# Nanobody designs against a Methylomonas DnaJ domain-containing protein

The target was a DnaJ domain-containing protein from Methylomonas.

Target sequence: MHQYKNYYDVLKVTADAPIVVIQAAFKALMQLNHPDHFEGREDESVMIAMQLREAFDVLTNPATREQYDRWLGKESGTPPEANGQQPCLNATSKQAA

Starting nanobody, numbered sequentially along the chain: QVQLVESGGGLVQAGGSLRLSCTASGRTERIIRMAWFRQAPGKEREFLATVAWLTDGTYYMDSVKGRFTISRDKGKNTVYLQMDSLKPEDTAVYYCTATLIPGRDPDYWGQGTQVTVSS

Folding the sequences together gives this model.
Amino acid sequence: MHQYKNYYDVLKVTADAPIVVIQAAFKALMQLNHPDHFEGREDESVMIAMQLREAFDVLTNPATREQYDRWLGKESGTPPEANGQQPCLNATSKQAA
Amino acid sequence: QVQLVESGGGLVQAGGSLRLSCTASGRTERIIRMAWFRQAPGKEREFLATVAWLTDGTYYMDSVKGRFTISRDKGKNTVYLQMDSLKPEDTAVYYCTATLIPGRDPDYWGQGTQVTVSS
């Protein structure tokens, strides 16, 4: 089974996709996962549907999407520290307070 | 790397109940889902129930729906499987799993705990 990198990859959208695009991608991918396309392999259709639903539920809720994006930022490396100001004492104050 | 520690297995009479526990430790901040599987003698490993870590959404296979309940302890990285109305066919090794990267197979497995349901 193909392994995805993250939930955006599951829905075939970019990480900056607006919710309306995510909703459209989910609908289209669910339609492509119609059981008629999986004759004799219906458990594969169930697995794909579960993966699509999981990604959709996280990415269409702003709170859970924010949490997931924060997780991805830690995983995928440096956030926009190209501003040169990322490790300021504010962050240190938060951890100390 | 994530370690999963299971407990709560044992011998129980048909119609009885057991509660399994599983605690995740190590790099747990990236867990997106935890799930329970089982494997009965001579059978393929069977997915039972899952809880999504970010949404608390749950899903159950029909064979256990209404009898088994998956839950978690917020803040302890612990998942539970409450098993009620146990039948002899529920006899199996039960595995806790954790998933970090979306896909079909879990990334980490516990060692399993034996559940035996006698008539």

Every structure and binding outcome here was computed, not measured.

## L54T

With L54T, predicted binding dropped sharply relative to the starting design, which remained the incumbent. Leu54, in the binder's CDR2 loop, had rested against target Val58, Gln67 and Tyr68, and the variant could not be placed reliably. Threonine, shorter and more polar, probably covered this largely nonpolar patch poorly.

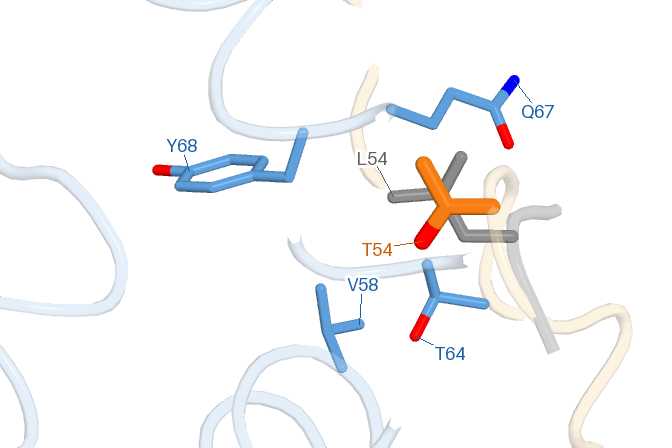
L54T beside target Val58, Thr64, Gln67 and Tyr68, with the old side chain gray, the new one orange and target residues blue. Each close-up shows one of several predicted models, with close polar atoms joined by dashes; the discussion ignores those that don't recur across predictions.

## D105E

The sequence containing D105E was predicted to bind about as tightly as the incumbent, which was retained. Neither acid at this CDR3 position made a lasting target contact, so the extra length apparently mattered little.

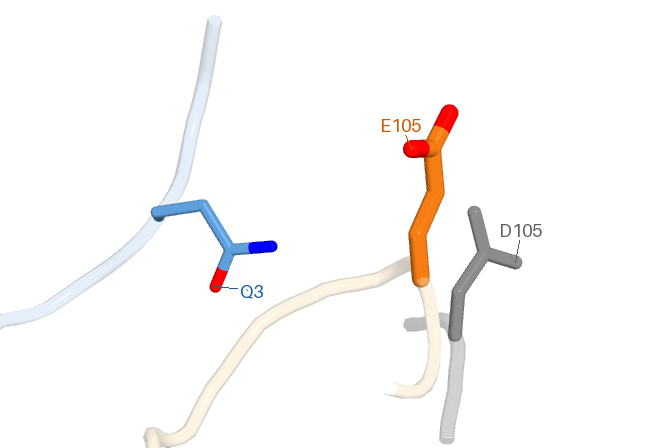
D105E near target Gln3.

## G57K/I101P

Introduced into the incumbent, G57K/I101P loosened predicted binding and was set aside. CDR2 Gly57 had made no stable contact, and CDR3 Ile101 had only grazed target Tyr4 and Lys5. The variant had no dependable pose, and the old contacts did not explain the decline.

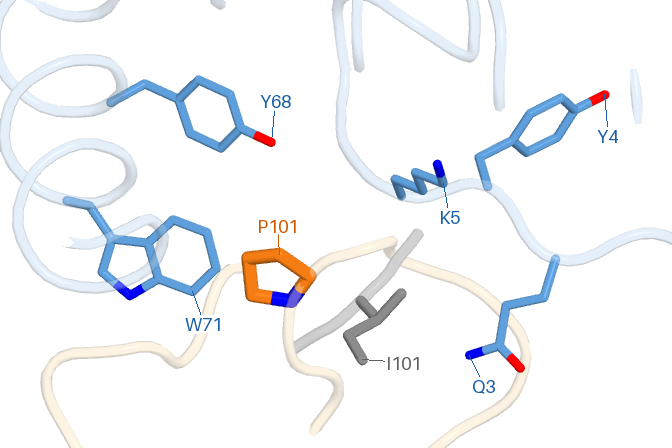
I101P overlaid on the earlier pose, near target Tyr4, Lys5 and Trp71.

## R33F

R33F was modelled as a likely looser binder and was not kept. CDR1 Arg33 had formed a salt bridge with target Glu54, whereas phenylalanine lay against target Met50, Gln51 and Glu54. The binder shifted, its Thr55 trading target Asp57 for a hydrogen bond to Glu54 and its Met61 reaching target Asp43. These gains apparently did not replace the charge pair.

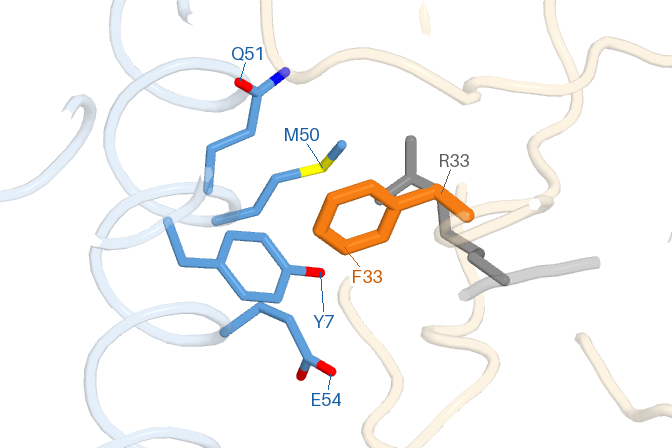
R33F among target Tyr7, Met50, Gln51 and Glu54.

## L54Y

Given L54Y, predicted binding fell steeply, and the incumbent stood. No reliable pose replaced leucine's fit against target Val58, Gln67 and Tyr68. Both a smaller and a larger hydroxyl-bearing residue had now fared badly, suggesting a preference for leucine's shape and nonpolar character.

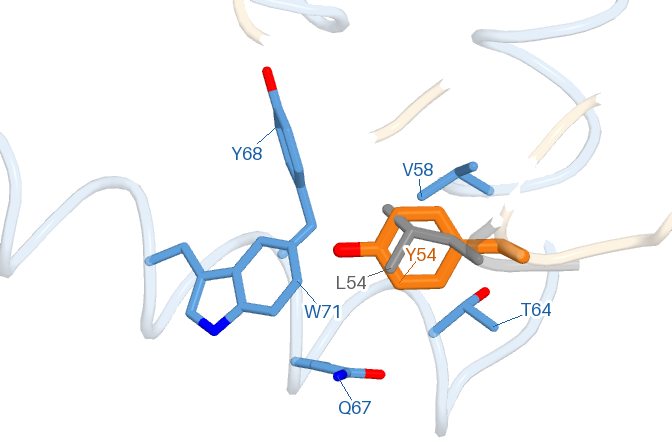
L54Y beside target Val58, Gln67, Tyr68 and Trp71.

## R30V/I32F/L100T/R104H

The sequence containing R30V/I32F/L100T/R104H was predicted to bind far more loosely and was discarded. In CDR1, Arg30 had contacted target Glu75, and Ile32 target Tyr7. In CDR3, Leu100 had made no lasting contact and Arg104 only faint ones. The CDR1 changes were plausible causes, but the variant's placement was uncertain and no substitution was isolated.

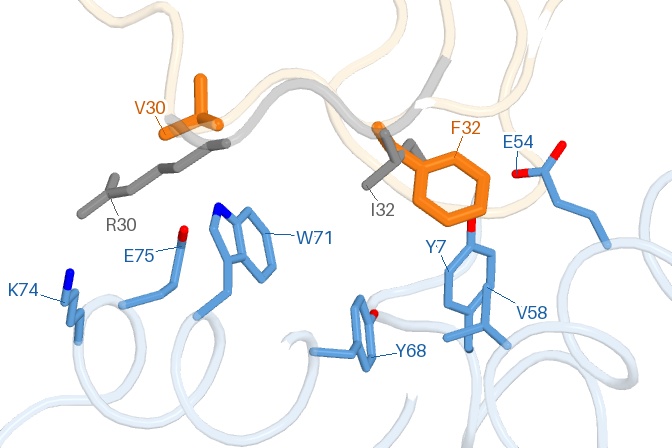
I32F and R30V overlaid on the earlier pose, near target Tyr7, Tyr68, Trp71 and Glu75.

## I32L/R33K/G57K/R104L

Built into the incumbent, I32L/R33K/G57K/R104L tightened predicted binding, and all four substitutions were carried forward. Binder Leu32 kept target Tyr7 and added Tyr68, while binder Lys33 preserved the salt bridge to target Glu54. Target Asp57 gained a salt bridge from binder Lys57 and a hydrogen bond from binder Tyr59. In CDR3, Leu104 settled against target His2 and Met47, where arginine had only brushed the surface. Added charge pairing and nonpolar contact probably helped, though their shares could not be separated.

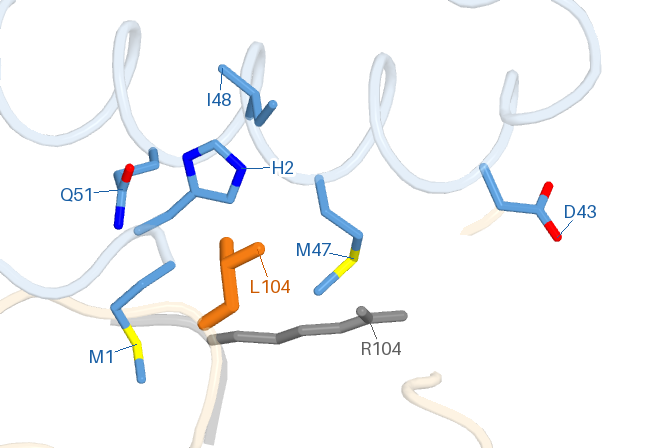
R104L near target His2, Met47 and Gln51.

## L32V/K57G/P102K/G103D

With L32V/K57G/P102K/G103D, predicted binding dropped, and the incumbent stayed. CDR3 Pro102 had made a backbone hydrogen bond with target Tyr4 and nestled against target Asn6, Tyr7 and Val10. In the shifted pose, binder Lys102 met target Glu75 instead, and binder Asp103 met target Tyr4. Binder Val32 lost target Tyr68, Gly57 gave up the salt bridge, and Leu104 left target His2 and Met47. Any of these losses could have contributed.

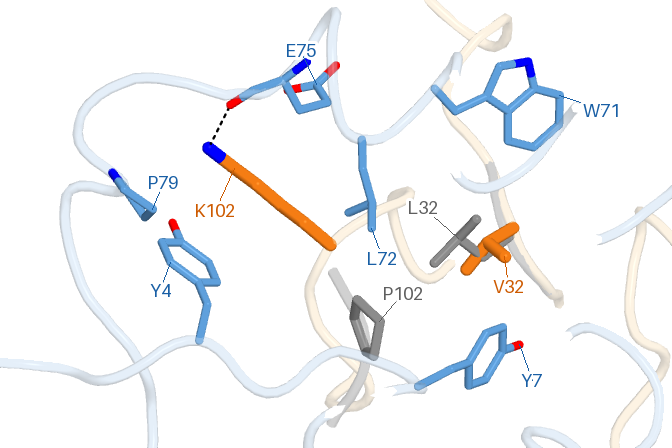
P102K and L32V near target Tyr4, Tyr7 and Glu75, with the old binder overlaid on the new pose.

## R30W/K33N/Y59N/L104H

R30W/K33N/Y59N/L104H was modelled as a much looser binder and was rejected. In the incumbent, binder Arg30 had paired with target Glu75 and hydrogen-bonded to the backbone of target Trp71. Binder Lys33, Tyr59 and Leu104 had engaged target Glu54, Asp57 and Met47, respectively. No trustworthy pose emerged, perhaps because charged and nonpolar contacts were disturbed together.

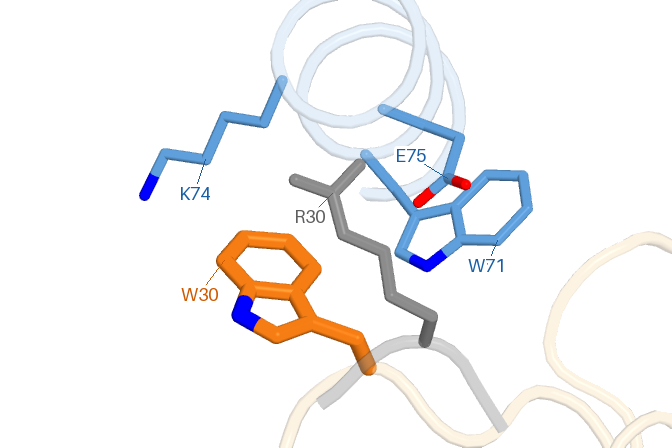
R30W beside target Trp71, Lys74 and Glu75.

## L32M/P102L

The sequence containing L32M/P102L was predicted to bind more loosely and was not retained. Binder Met32 kept target Tyr7 and Tyr68 and added Trp71. Binder Leu102 touched target Tyr4 but lacked proline's backbone hydrogen bond and wider packing, and the pose moved, taking binder Leu104 off target His2 and Met47. Proline's rigidity may have organized CDR3, although it was not replaced alone.

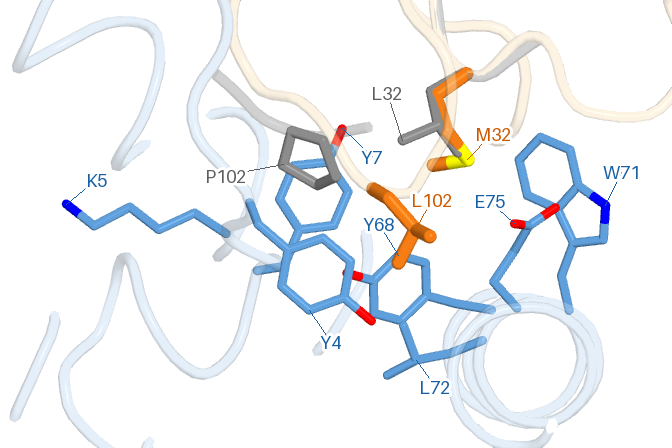
P102L and L32M near target Tyr4, Tyr7, Tyr68 and Trp71, with the old binder overlaid on the new pose.

## E29S/R30G/L100D/P102T

Introduced into the incumbent, E29S/R30G/L100D/P102T greatly weakened predicted binding and was dropped. Binder Glu29 and Leu100 had made little or no contact. Losing binder Arg30's hold on target Trp71 and Glu75, or binder Pro102's on target Tyr4, seemed likelier causes, but there was no reliable pose to check.

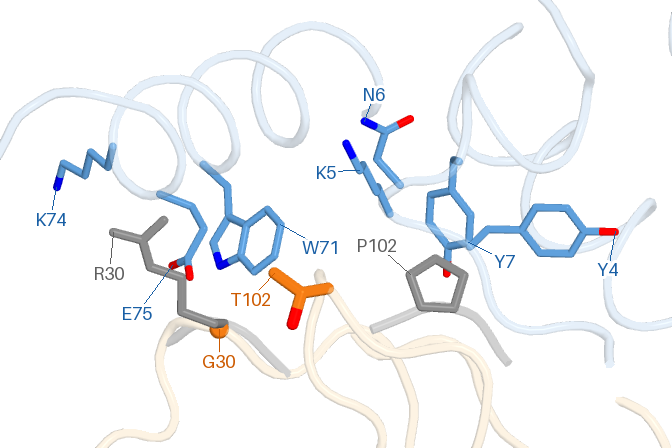
P102T and R30G overlaid on the earlier pose, near target Tyr4, Tyr7, Trp71 and Glu75.

## L54R

L54R was predicted to be a far looser binder, so leucine stayed. The variant could not be positioned with confidence. Arginine's long, charged side chain presumably suited the patch at target Val58, Gln67 and Tyr68 poorly, since burying an unpaired charge is costly.

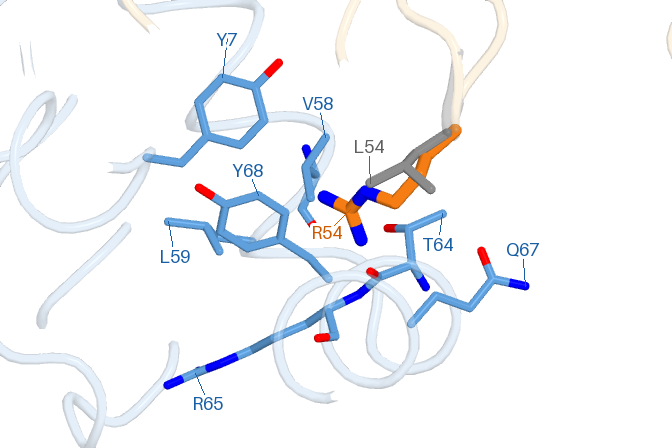
L54R overlaid on the earlier pose, near target Val58, Gln67 and Tyr68.

## L54H/Y59W

Given L54H/Y59W, predicted binding fell sharply, leaving the incumbent in place. Binder His54 held none of leucine's contacts. Binder Trp59 still lay on target Met50 and Arg53 but lost the hydrogen bond to target Asp57, and binder Lys57 came close to the like-charged target Arg53. Earlier results cast suspicion on His54 without clearing Trp59.

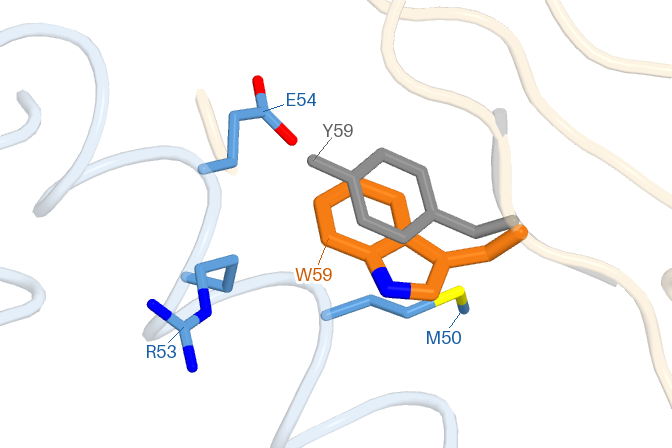
Y59W near target Met50, Arg53 and Glu54, with the old binder overlaid on the new pose.

## A52V/I101Y

The sequence containing A52V/I101Y was predicted to bind more tightly and became the incumbent. CDR2 Val52 reached target Glu54, where alanine had made no stable contact, while CDR3 Tyr101 only skimmed the target. Binder Asp105 gained target Met1, and binder Leu54 lost target Val58. Valine may have filled a small gap, but neither substitution was tested alone.

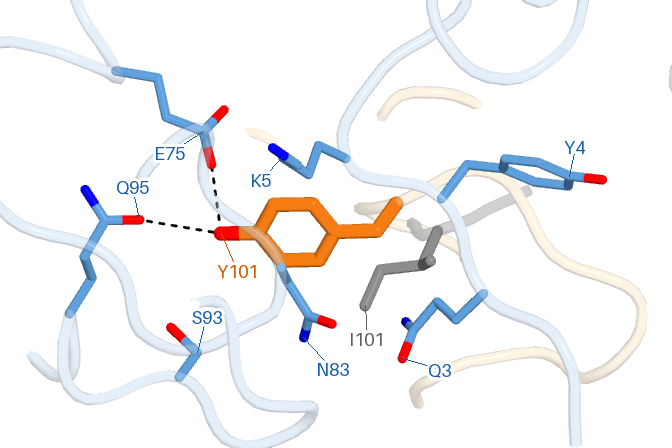
I101Y near target Gln3, Tyr4, Lys5 and Glu75.

## K33H/Y59N/Y101S/D105Y

Built into the incumbent, K33H/Y59N/Y101S/D105Y loosened predicted binding severely and was discarded. Binder His33 still touched target Glu54 but formed no salt bridge, as expected of a mostly neutral side chain. Binder Asn59 lost the hydrogen bond to target Asp57. Binder Ser101 stayed marginal and Tyr105 kept target Met1, so the lost polar interactions seemed the likelier explanation.

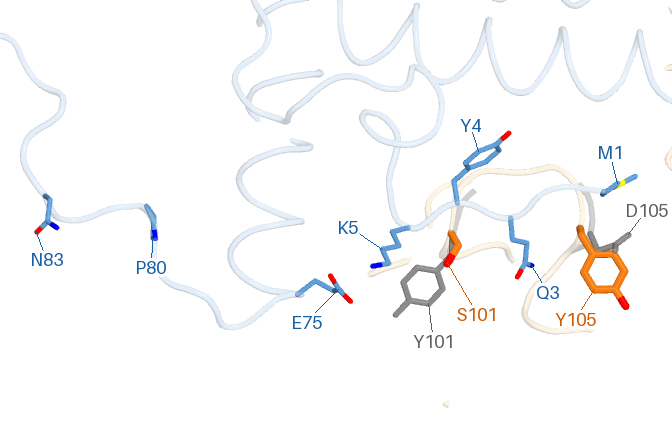
Y101S and D105Y near target Met1, Gln3, Tyr4 and Lys5.

## T55R/D107V

T55R/D107V was modelled as a much weaker binder and was not kept. CDR2 Arg55 retained threonine's contacts with target Asp57, Val58 and Thr64, while CDR3 Val107 lost aspartate's hydrogen bond to target Gln3. The binder moved, separating its Pro102 from target Tyr4, Asn6 and Tyr7. Either the added bulk or the missing bond might have caused this.

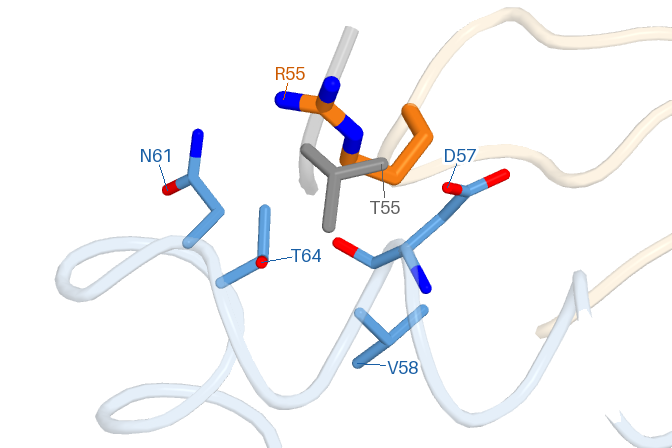
T55R beside target Asp57, Val58, Asn61 and Thr64.

## L32V/V52F/K57S/G103N

With L32V/V52F/K57S/G103N, predicted binding dropped steeply, and the incumbent held. Binder Val32 exchanged target Tyr7 and Tyr68 for Trp71, binder Ser57 lost the salt bridge to target Asp57, and binder Asn103 lost glycine's backbone hydrogen bond to target Gln51. Binder Phe52 stayed on target Glu54, where its bulk may have contributed to the altered pose.

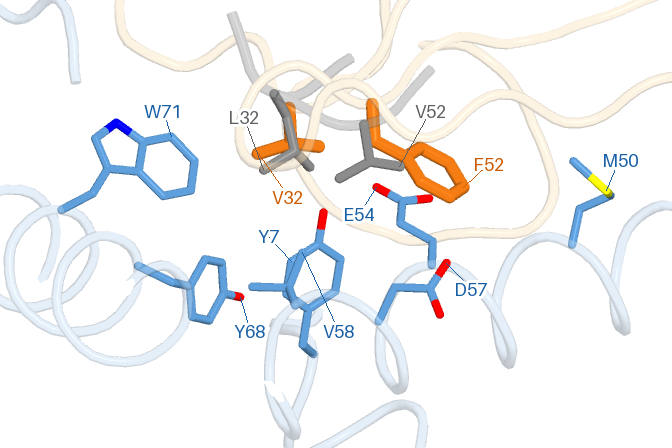
V52F and L32V among target Tyr7, Glu54, Tyr68 and Trp71.

## E29S/K57S/L100E/Y101V

The sequence containing E29S/K57S/L100E/Y101V was predicted to bind more loosely and was set aside. CDR1 Ser29 lost a backbone hydrogen bond to target Trp71, and binder Ser57 again gave up the salt bridge. Binder Glu100 remained peripheral, and Val101 met target Gln3. The lost polar contacts plausibly outweighed that gain.

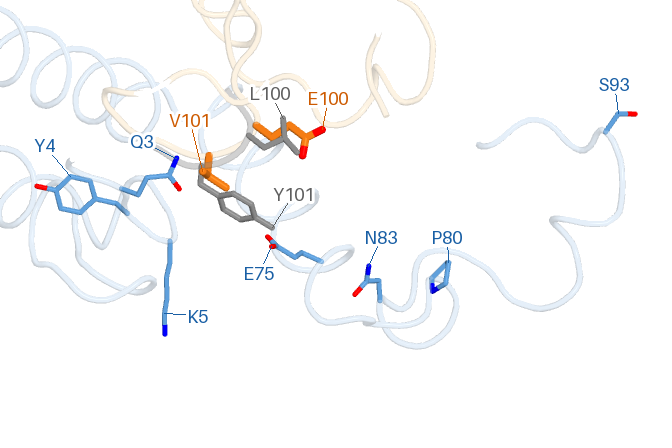
Y101V and L100E near target Gln3, Tyr4, Lys5 and Glu75.

## Y101P

Introduced alone into the incumbent, Y101P tightened predicted binding and was kept. Binder Pro101 sat against target Trp71, and in the shifted pose binder Leu32 and Leu54 reached the same ring. Binder Pro102 lost its hydrogen bond to target Tyr4 and its packing with Asn6 and Tyr7, but the nonpolar cluster apparently more than compensated. Pro101 and Lys57 had fared worse together in the starting sequence, so their value probably depended on the other substitutions.

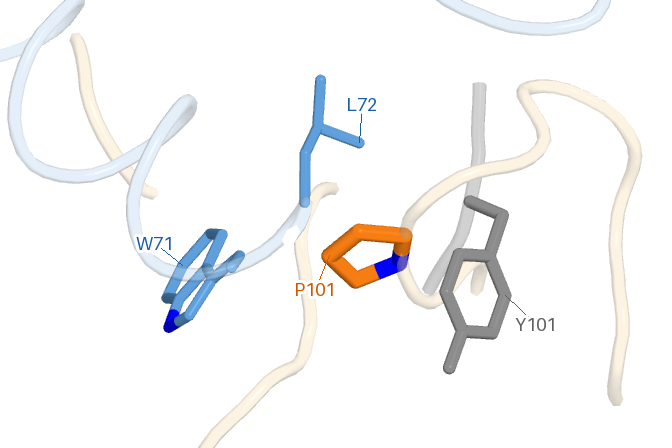
Y101P near target Trp71 and Leu72, with the old binder overlaid on the new pose.

## I32L/R33K/A52V/G57K/I101P/R104L

The best design combined these substitutions. It had a confidently modelled interface and was predicted to bind far better than the start.

Final sequence: QVQLVESGGGLVQAGGSLRLSCTASGRTERILKMAWFRQAPGKEREFLATVVWLTDKTYYMDSVKGRFTISRDKGKNTVYLQMDSLKPEDTAVYYCTATLPPGLDPDYWGQGTQVTVSS

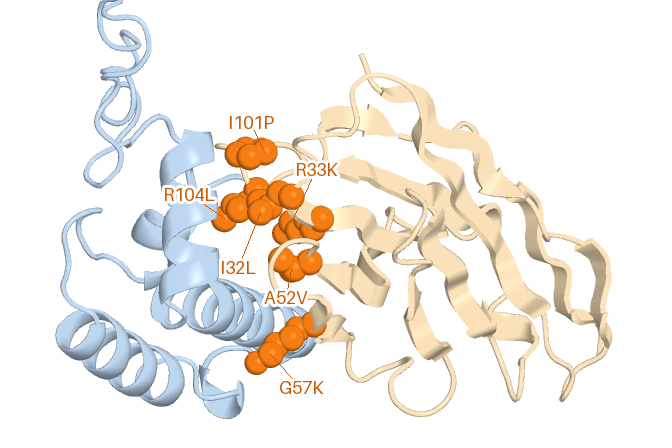
The final complex, with the target pale blue, the binder pale orange and side chains that differ from the start as orange spheres.

## What the predictions favored

The clearest preference was for binder Leu54, beside target Gln67 and Tyr68; threonine, tyrosine and arginine were each heavily penalized there. With binder Leu32 and Pro101, it formed a nonpolar cluster around target Trp71.

The predictions also favored positive side chains at binder positions 33 and 57, facing target Glu54 and Asp57, with binder Tyr59 hydrogen-bonding to the latter. Binder Arg30, Val52, Thr55, Pro102 and Leu104 appeared worth keeping, although their support, like that for Leu32, Lys57 and Tyr59, came only from combined substitutions.

The changes to avoid were replacing binder Leu54, removing the salt bridges to target Glu54 and Asp57 and, less certainly, adding bulk at binder positions 52 or 55. Breaking the backbone bond to target Tyr4 accompanied weaker predicted binding, except when Pro101 and both leucines gathered around target Trp71.